# Nanobody mutations against a bdelloid VCBS repeat-containing protein

Target, the VCBS repeat-containing protein from Bdelloidea (possibly a single domain of it): MVAVHLNPGNNTFNAETLYSTGSDPRSIAVVDVNGDNKPDIVVANTGSNNVGIFLNTGTGTFSAQTTYPVGSDPYSVAVVDVNSDNKPDIIVANLSDNTVGVLLHC

Starting nanobody, numbered sequentially along the chain: QVKLQESGGGLVQPGESLTLSCAVSVRLDHGILPGWYRQAPGKQREMVASIRSNGEALYLDSVKGRFTVSRDNTKNTVKLQMNSLKPEDTAIYYCNALRLRGDHLYQYWGQGTQVTVSS

Computed backbone of the complex, before any changes:
């Protein structure tokens, strides 16, 4: 059961914001996936065999994740422009497959 | 649950440097992504820098080459070295952390520290 969050107050530093992930998330990366110059959050959902992307709203908060399937037991995410198109690509290391997945143009 | 406490803000002249520090109440491990945001008057809060457990850092384009983020996992601190400060860097700077725990991503904020660069 997911706890509902308090909206951060104007001078409150105890407030927390909570976003649902897939199962057993293991790795966090930050990258601007949609070209809006607002860095987004990428999470490896190891138990759900997908990558979750939380878009930056521009106000210090993030959207609910959109998930993208990858290989089995994604363990680590990295961001690099593997095809030199000046757009970030997401590299995922899949533990059970001994493979590396690439999501182009997230 | 996670407490973030900033220090090091102040008033400086253009071209000068400041170091911001953030004490984090939990261990800085691979499941935490600490960083810094800032909010200037009349503007939205924007990410300035973040740093992964492997030392990989991301910076706002306007601060690249001038700002350096670092983390000390033994002291549970995150620092932002700000060199060549400009009036447009004037803002409240917030320590921020994203933490994976259970099936959730948590976001925490510090109280903020004012940085003012005179014009």
């Amino acid at each position: 059961m997911v706890a509902v969050h308090l909206n951060p107050g104007n001078n409150t530093f105890n407030a927390e914001t909570l976003y649902s992930t897939g199962s057993d998330p293991r790795s966090i990366a930050v990258v601007d996936v949609n070209g809006d110059n607002k860095p987004d959050i990428v999470v490896a959902n190891t138990g759900s065999n997908n990558v979750g992307i939380f878009l930056n709203t521009g106000t210090g908060t993030f959207s609910a994740q959109t998930t993208y399937p990858v290989g089995s037991d994604p363990y680590s995410v990295a961001v690099v422009d593997v095809n030199s198109d000046n757009k970030p690509d997401i590299i995922v290391a899949n533990l059970s497959d001994n493979t590396v997945g690439v999501l182009l143009h997230c | 649950q996670v407490k973030l406490q900033e220090s090091g803000g102040g008033l400086v002249q253009p071209g000068e440097s400041l170091t911001l520090s953030c004490a984090v109440s939990v261990r800085l491990d691979h499941g935490i992504l600490p960083g810094w945001y800032r909010q200037a008057p009349g503007k939205q809060r924007e990410m300035v820098a973040s740093i992964r457990s492997n030392g990989e850092a991301l910076y706002l384009d306007s601060v690249k080459g001038r700002f350096t983020v670092s983390r000390d996992n033994t002291k549970n601190t995150v620092k932002l070295q700000m060199n060549s400060l400009k009036p447009e860097d004037t803002a409240i700077y917030y320590c921020n952390a994203l933490r994976l725990r259970g099936d959730h991503l948590y976001q925490y904020w510090g109280q903020g520290t004012q940085v003012t660069v005179s014009s």

All structures and changes in binding described here were computed rather than measured, and reflect how a structure prediction model rated each variant's interface.

## CDR3 along the target's strand

The CDR3 variant Y106W+Q107D ranked far lower than the starting design, which remained the parent sequence. Binder Y106 had rested against target E16 and L18, while Q107 paired backbones with target T17, hydrogen-bonded to Y19 and the G60 backbone, and touched F62. The variant could not be placed reliably on the target. The shorter, charged aspartate may have failed to replace glutamine's bonds, but the bulkier tryptophan could also have contributed.

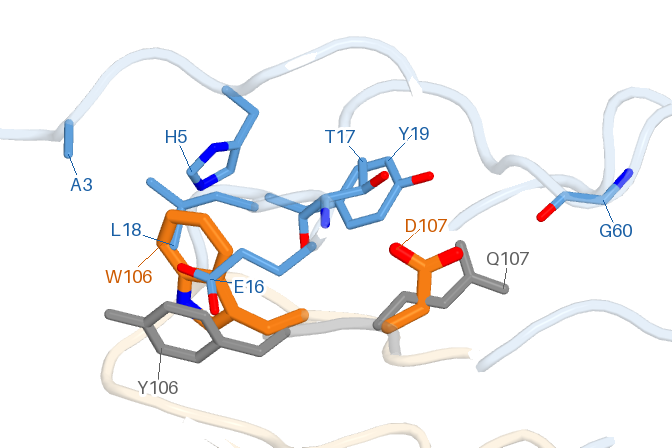
Y106W+Q107D overlaid on the parent's pose near target E16, T17, L18, Y19 and G60, with old side chains gray, new ones orange and target residues blue. The close-ups each come from a single predicted structure, whose polar contacts are dashed; the text counts only contacts that most of the models share.

With L105T, also in CDR3, predicted affinity fell sharply. The leucine had paired its backbone with target Y19 and leaned against the rings of Y19 and F54, whereas threonine left the binding mode uncertain. A smaller, polar side chain probably suited this hydrophobic surface poorly.

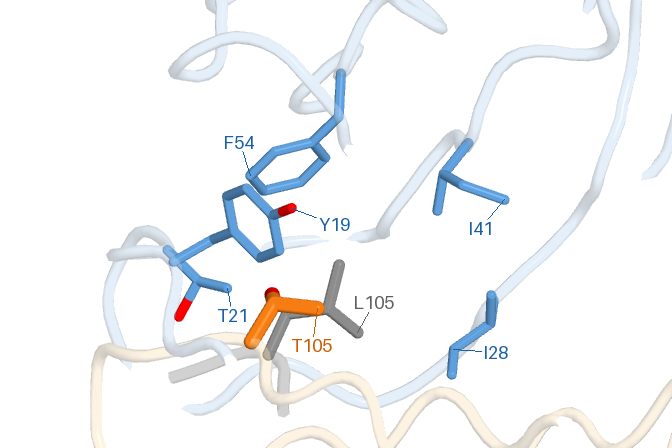
L105T overlaid on the parent's pose near target Y19, I28, I41 and F54.

## CDR2, CDR3 and the surface around target I28

S53D in CDR2 had a positive predicted effect and was carried into the parent sequence. Neither serine nor aspartate made a lasting contact with the target. A backbone hydrogen bond appeared between binder framework residue R45 and target G60, but the contacts at position 53 did not explain the gain.

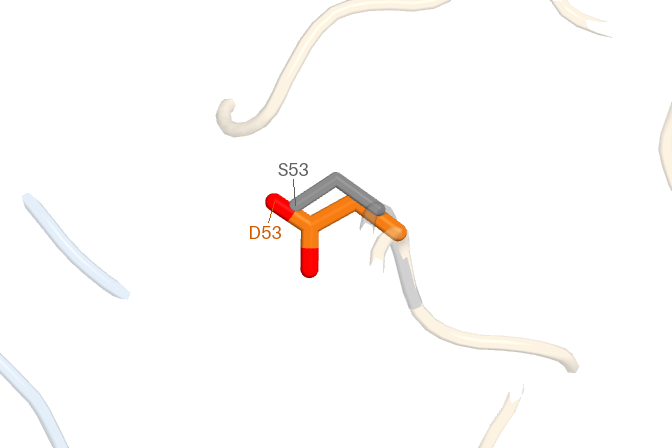
S53D, with no target residue near enough to be drawn.

The CDR3 mutation L100V underperformed in silico. Leucine had touched target P25, S27, I28 and V43, and valine kept most of these, exchanging S27 for R26. Binder Y37 and R45 also lost their contacts with target G60, and binder L98 lost target I28. The shorter side chain may have filled this largely nonpolar patch less well.

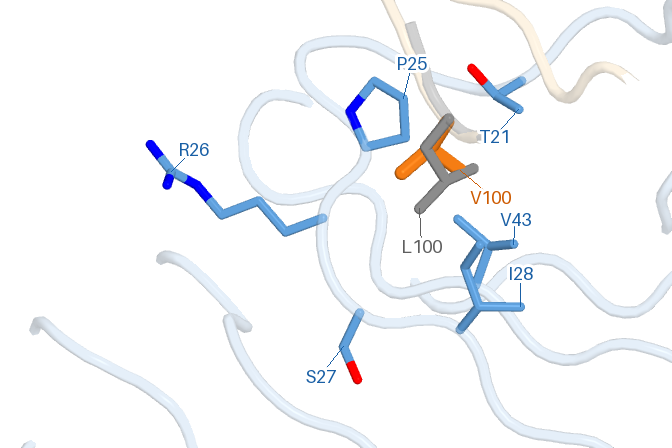
L100V beside target P25, R26, S27, I28 and V43.

For G102M+Q107S in CDR3, the predicted effect was strongly negative. Binder G102 had only grazed target P25, while Q107 bonded to T17, Y19 and G60, and no dependable complex emerged after the change. Serine may have been too short to bridge those partners, or methionine may have hindered a loop shape that glycine allowed.

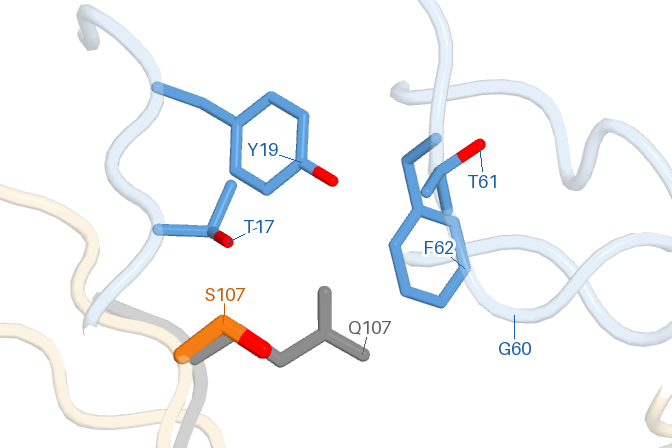
Q107S overlaid on the parent's pose near target T17, Y19, G60 and F62.

L98V, near the start of CDR3, ranked lower than the parent sequence. Leucine had nestled against target I28, I41 and F62, which valine only just reached. The hydrogen bonds from binder Q107 to target Y19 and from binder R45 to target G60 also disappeared. This hydrophobic cluster seemed to need leucine's extra length.

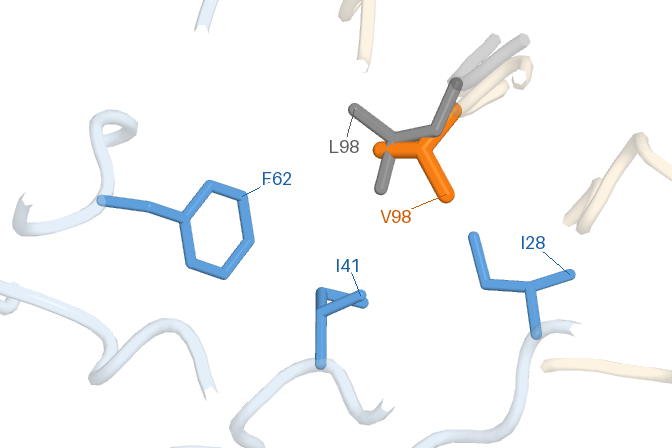
L98V facing target I28, I41 and F62.

Predicted affinity fell with R52G+Y108E, in CDR2 and CDR3 respectively. Binder R52 had hydrogen-bonded to the backbones of target I28 and V77 and touched A29, whereas glycine merely brushed V30. Binder E108 stayed against target E16, as the tyrosine had, but brought two negative charges together. Either mutation could have outweighed the contacts gained elsewhere, including a backbone bond between binder H30 and target I28.

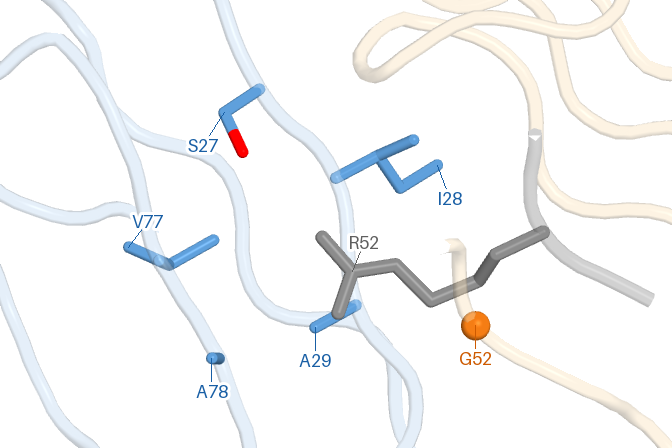
R52G near target S27, I28, A29 and V77.

R52F on its own underperformed the parent sequence in silico. The ring kept the contact with target A29 but could not donate arginine's hydrogen bonds to the I28 and V77 backbones. Binder framework contacts with target T59 and G60 were lost as well. A rigid, nonpolar ring may have been a poor neighbour for these polar backbone groups.

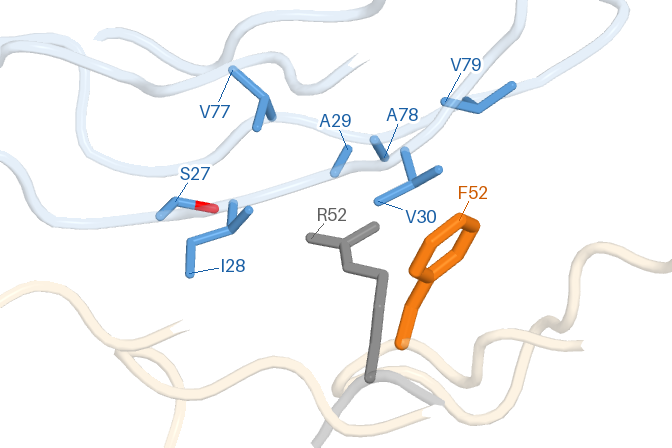
R52F near target I28, A29, V30 and V77.

Combining CDR2 and CDR3 mutations in S50R+L98F caused a steep fall in predicted affinity. Binder S50 had lain at the edge of target V30, and L98 against I28, I41 and F62, but the variant's position on the target was unresolved. Both new side chains were larger, so crowding was plausible at either site.

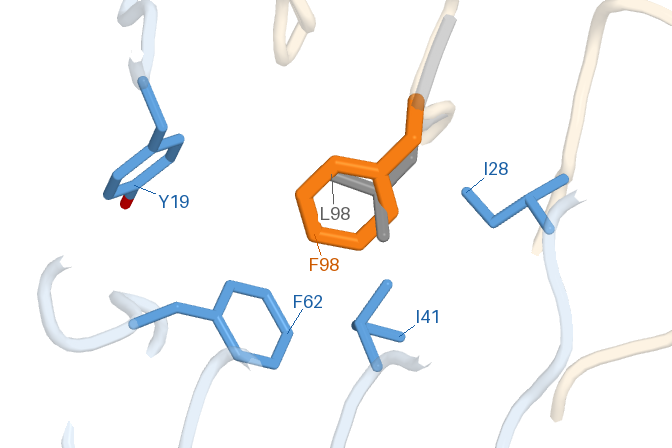
L98F overlaid on the parent's pose near target Y19, I28, I41 and F62.

## Side chains beside target L18 and V30

Y106G in CDR3 ranked far lower. The tyrosine had covered target E16 and L18, and without it the model found no convincing arrangement of the two proteins. Glycine removed the side chain altogether and probably also loosened the stretch between binder L105 and Q107, which paired with the target's strand.

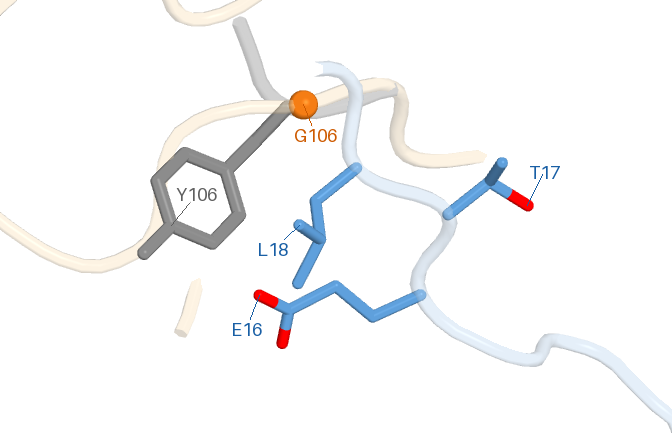
Y106G overlaid on the parent's pose beside target E16, T17 and L18.

Predicted affinity rose with L58R+H104Y, and both mutations entered the parent sequence. In CDR2, L58 had touched target V30 and P39, while arginine kept V30 and added a hydrogen bond to its backbone. In CDR3, tyrosine retained histidine's contact with target L18 and its backbone bond to T21, and also reached S20. Binder R52 gained a bond to target S27.

The larger ring or the new polar contacts may have helped, but neither mutation was tested alone. The bond from binder R45 to target G60 disappeared, so an improvement did not require it.

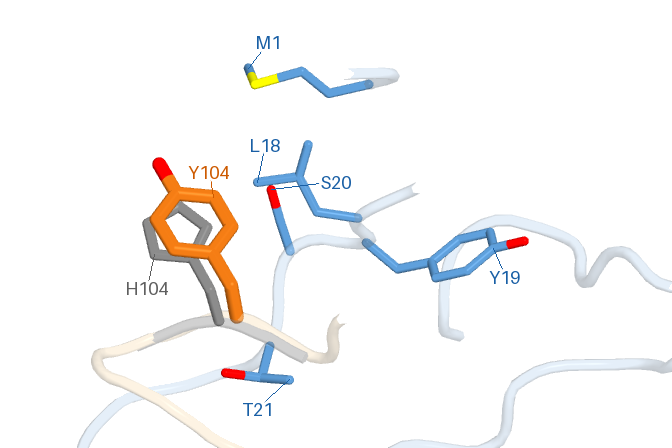
H104Y beside target L18, Y19, S20 and T21.

## CDR1 and CDR2

I32V+R52E ranked about level with the parent sequence and was not kept. In CDR1, both isoleucine and valine only skimmed target I28. In CDR2, glutamate gave up arginine's bonds to target S27, I28 and V77, but stayed against A29 and bonded to the V30 backbone. Binder framework contacts with target T59 and G60 returned. Arginine's bonds thus appeared replaceable in this background, perhaps because other contacts compensated.

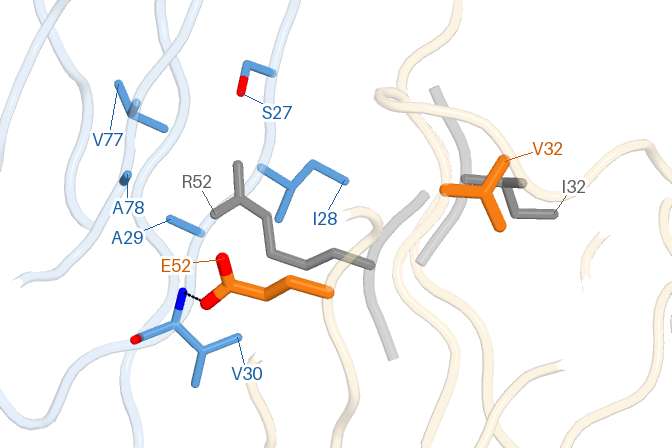
I32V+R52E near target S27, I28, A29, V30 and V77.

G31F+R52E outperformed the parent sequence in silico and replaced it. In CDR1, G31 had lightly touched target I28, while phenylalanine found no consistent partner. Binder E52 lay against target V30, without arginine's hydrogen bonds.

Contacts shifted elsewhere too: binder K3 met target N14, binder I32 settled against target I28, and binder L33 moved from target I28 to P39, while binder M47 and R58 lost their packing against target V30. This suggested that the nanobody had adjusted its seating, although the local contacts did not explain the gain and neither mutation could be credited alone.

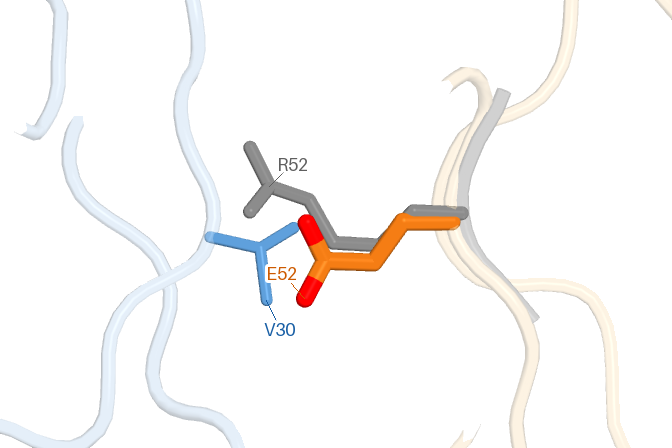
R52E beside target V30, with the earlier binder overlaid on the new pose.

The predicted effect of F31L+P34M in CDR1 was negative. Neither position held a stable target contact before or after. Binder Q1 and K3 lost target N7 and N14, and binder M47 lost a backbone bond to target G58, although other hydrogen bonds formed. An indirect effect through loop shape was possible, but the contacts gave no clear cause.

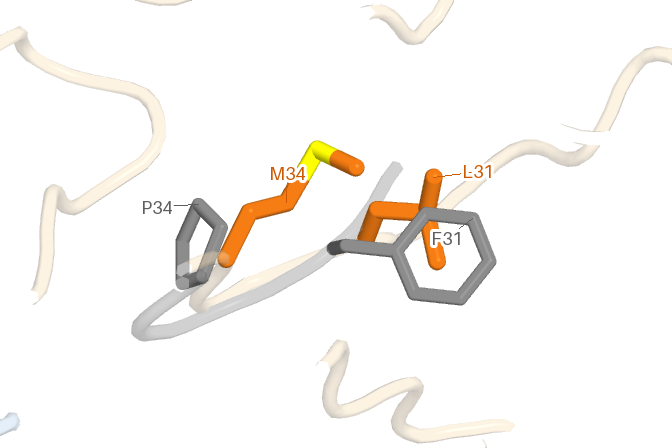
F31L+P34M, with no target residue near enough to be drawn.

## CDR3 and CDR1 against the target's strands

L105I in CDR3 left predicted affinity essentially unchanged, and the parent sequence kept its leucine. Isoleucine preserved the backbone pairing with target Y19 and the contact with F54, exchanging I41 for T21 and I28. Since isoleucine and threonine both branch near the backbone, the earlier result with L105T more likely reflected polarity or reduced size than branching.

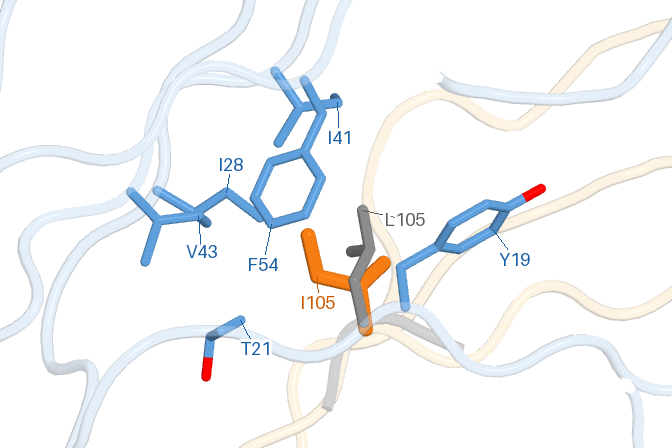
L105I among target Y19, T21, I28, I41 and F54.

I32L+Y108A, spanning CDR1 and CDR3, ranked lower. Leucine maintained isoleucine's contact with target I28, but alanine scarcely reached A15 and E16, where tyrosine had lain against E16. Binder Q1 and D103 lost target N7 and S23, and a new salt bridge between binder R99 and target E16 did not compensate. Loss of the ring was a plausible cause, though it was not isolated.

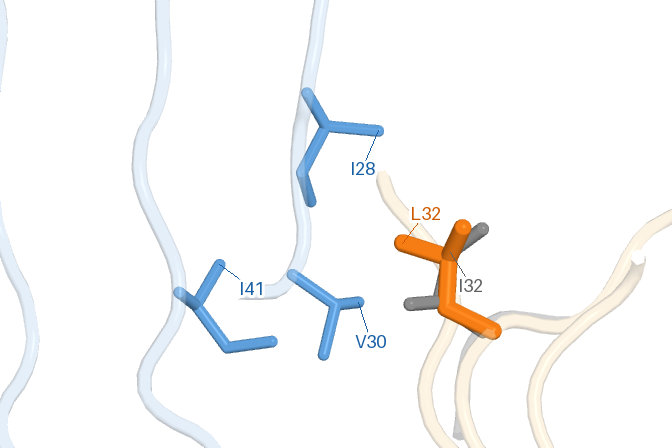
I32L near target I28, V30 and I41.

L33R+L105V, in the same two loops, underperformed by a wide margin in silico. Arginine kept leucine's contact with target P39 and added V30. Valine retained the Y19 backbone pairing and the I41 contact, and gained I28, but no longer reached F54. A charge on a nonpolar patch, a smaller side chain at position 105, or both may have been responsible.

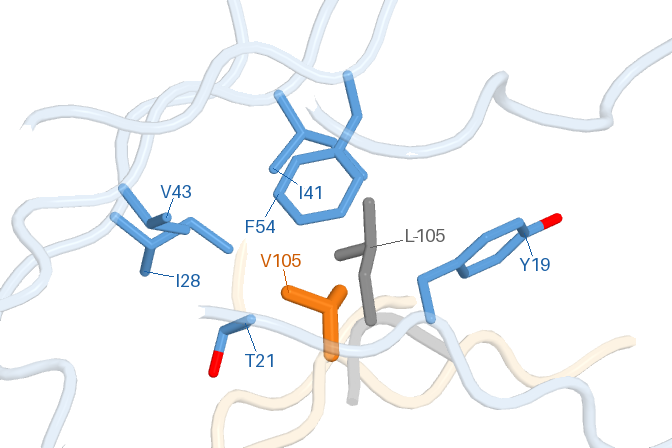
L105V among target Y19, I28, I41 and F54.

With Y104D in CDR3, predicted affinity fell heavily. Tyrosine had spread across target L18 and S20, whereas the aspartate variant had no well-defined placement. Both histidine and tyrosine had been accommodated here, suggesting that the surface at L18 suited a ring much better than a short, charged side chain.

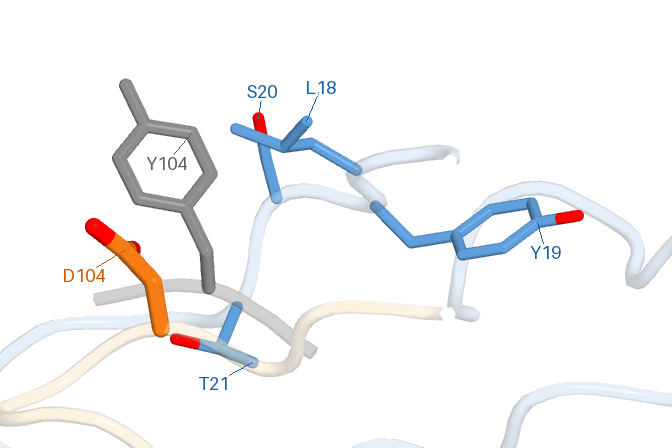
Y104D overlaid on the parent's pose beside target L18, Y19, S20 and T21.

## The whole interface

The best design carried G31F+R52E+S53D+L58R+H104Y and ranked far higher than the starting nanobody, with a moderately confident predicted interface.

Its sequence: QVKLQESGGGLVQPGESLTLSCAVSVRLDHFILPGWYRQAPGKQREMVASIEDNGEARYLDSVKGRFTVSRDNTKNTVKLQMNSLKPEDTAIYYCNALRLRGDYLYQYWGQGTQVTVSS

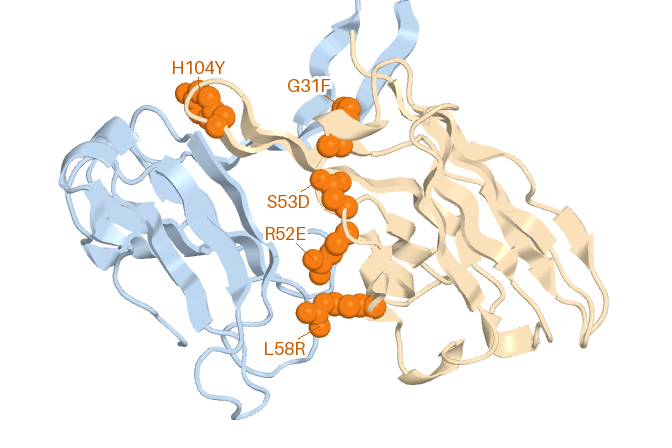
The final complex, with the target pale blue, the binder pale orange and side chains that differ from the start as orange spheres.

The predictions favored a CDR3 running alongside the target's strand, with the backbones of binder D103, L105, Q107 and neighbouring framework residue W109 bonded to target T21, Y19, T17 and A15. Medium-sized aliphatic side chains suited the adjacent hydrophobic surface: binder L98 against target I41 and F62, binder L100 against target P25, and leucine or isoleucine at 105 reaching target F54. Rings were favored at binder 104 and 106, over target E16, L18 and S20. Binder Q107, bonded to target Y19 and G60, and Y108, against target E16, also looked worth keeping, although both were changed only in double mutants.

The CDR1 and CDR2 side appeared more adaptable. There the predictions favored D53, F31 together with E52, and R58 as introduced alongside Y104, while nonpolar binder I32 and L33 covered target I28 and P39.

They disfavored shortening binder L98 or L100 to valine, putting threonine at 105, replacing the rings at 104 and 106 with aspartate and glycine respectively, and placing phenylalanine at 52. Double mutants gave less certain warnings against extra bulk at 50 and 98, a charge at 33, valine at 105, and an acidic side chain beside target E16.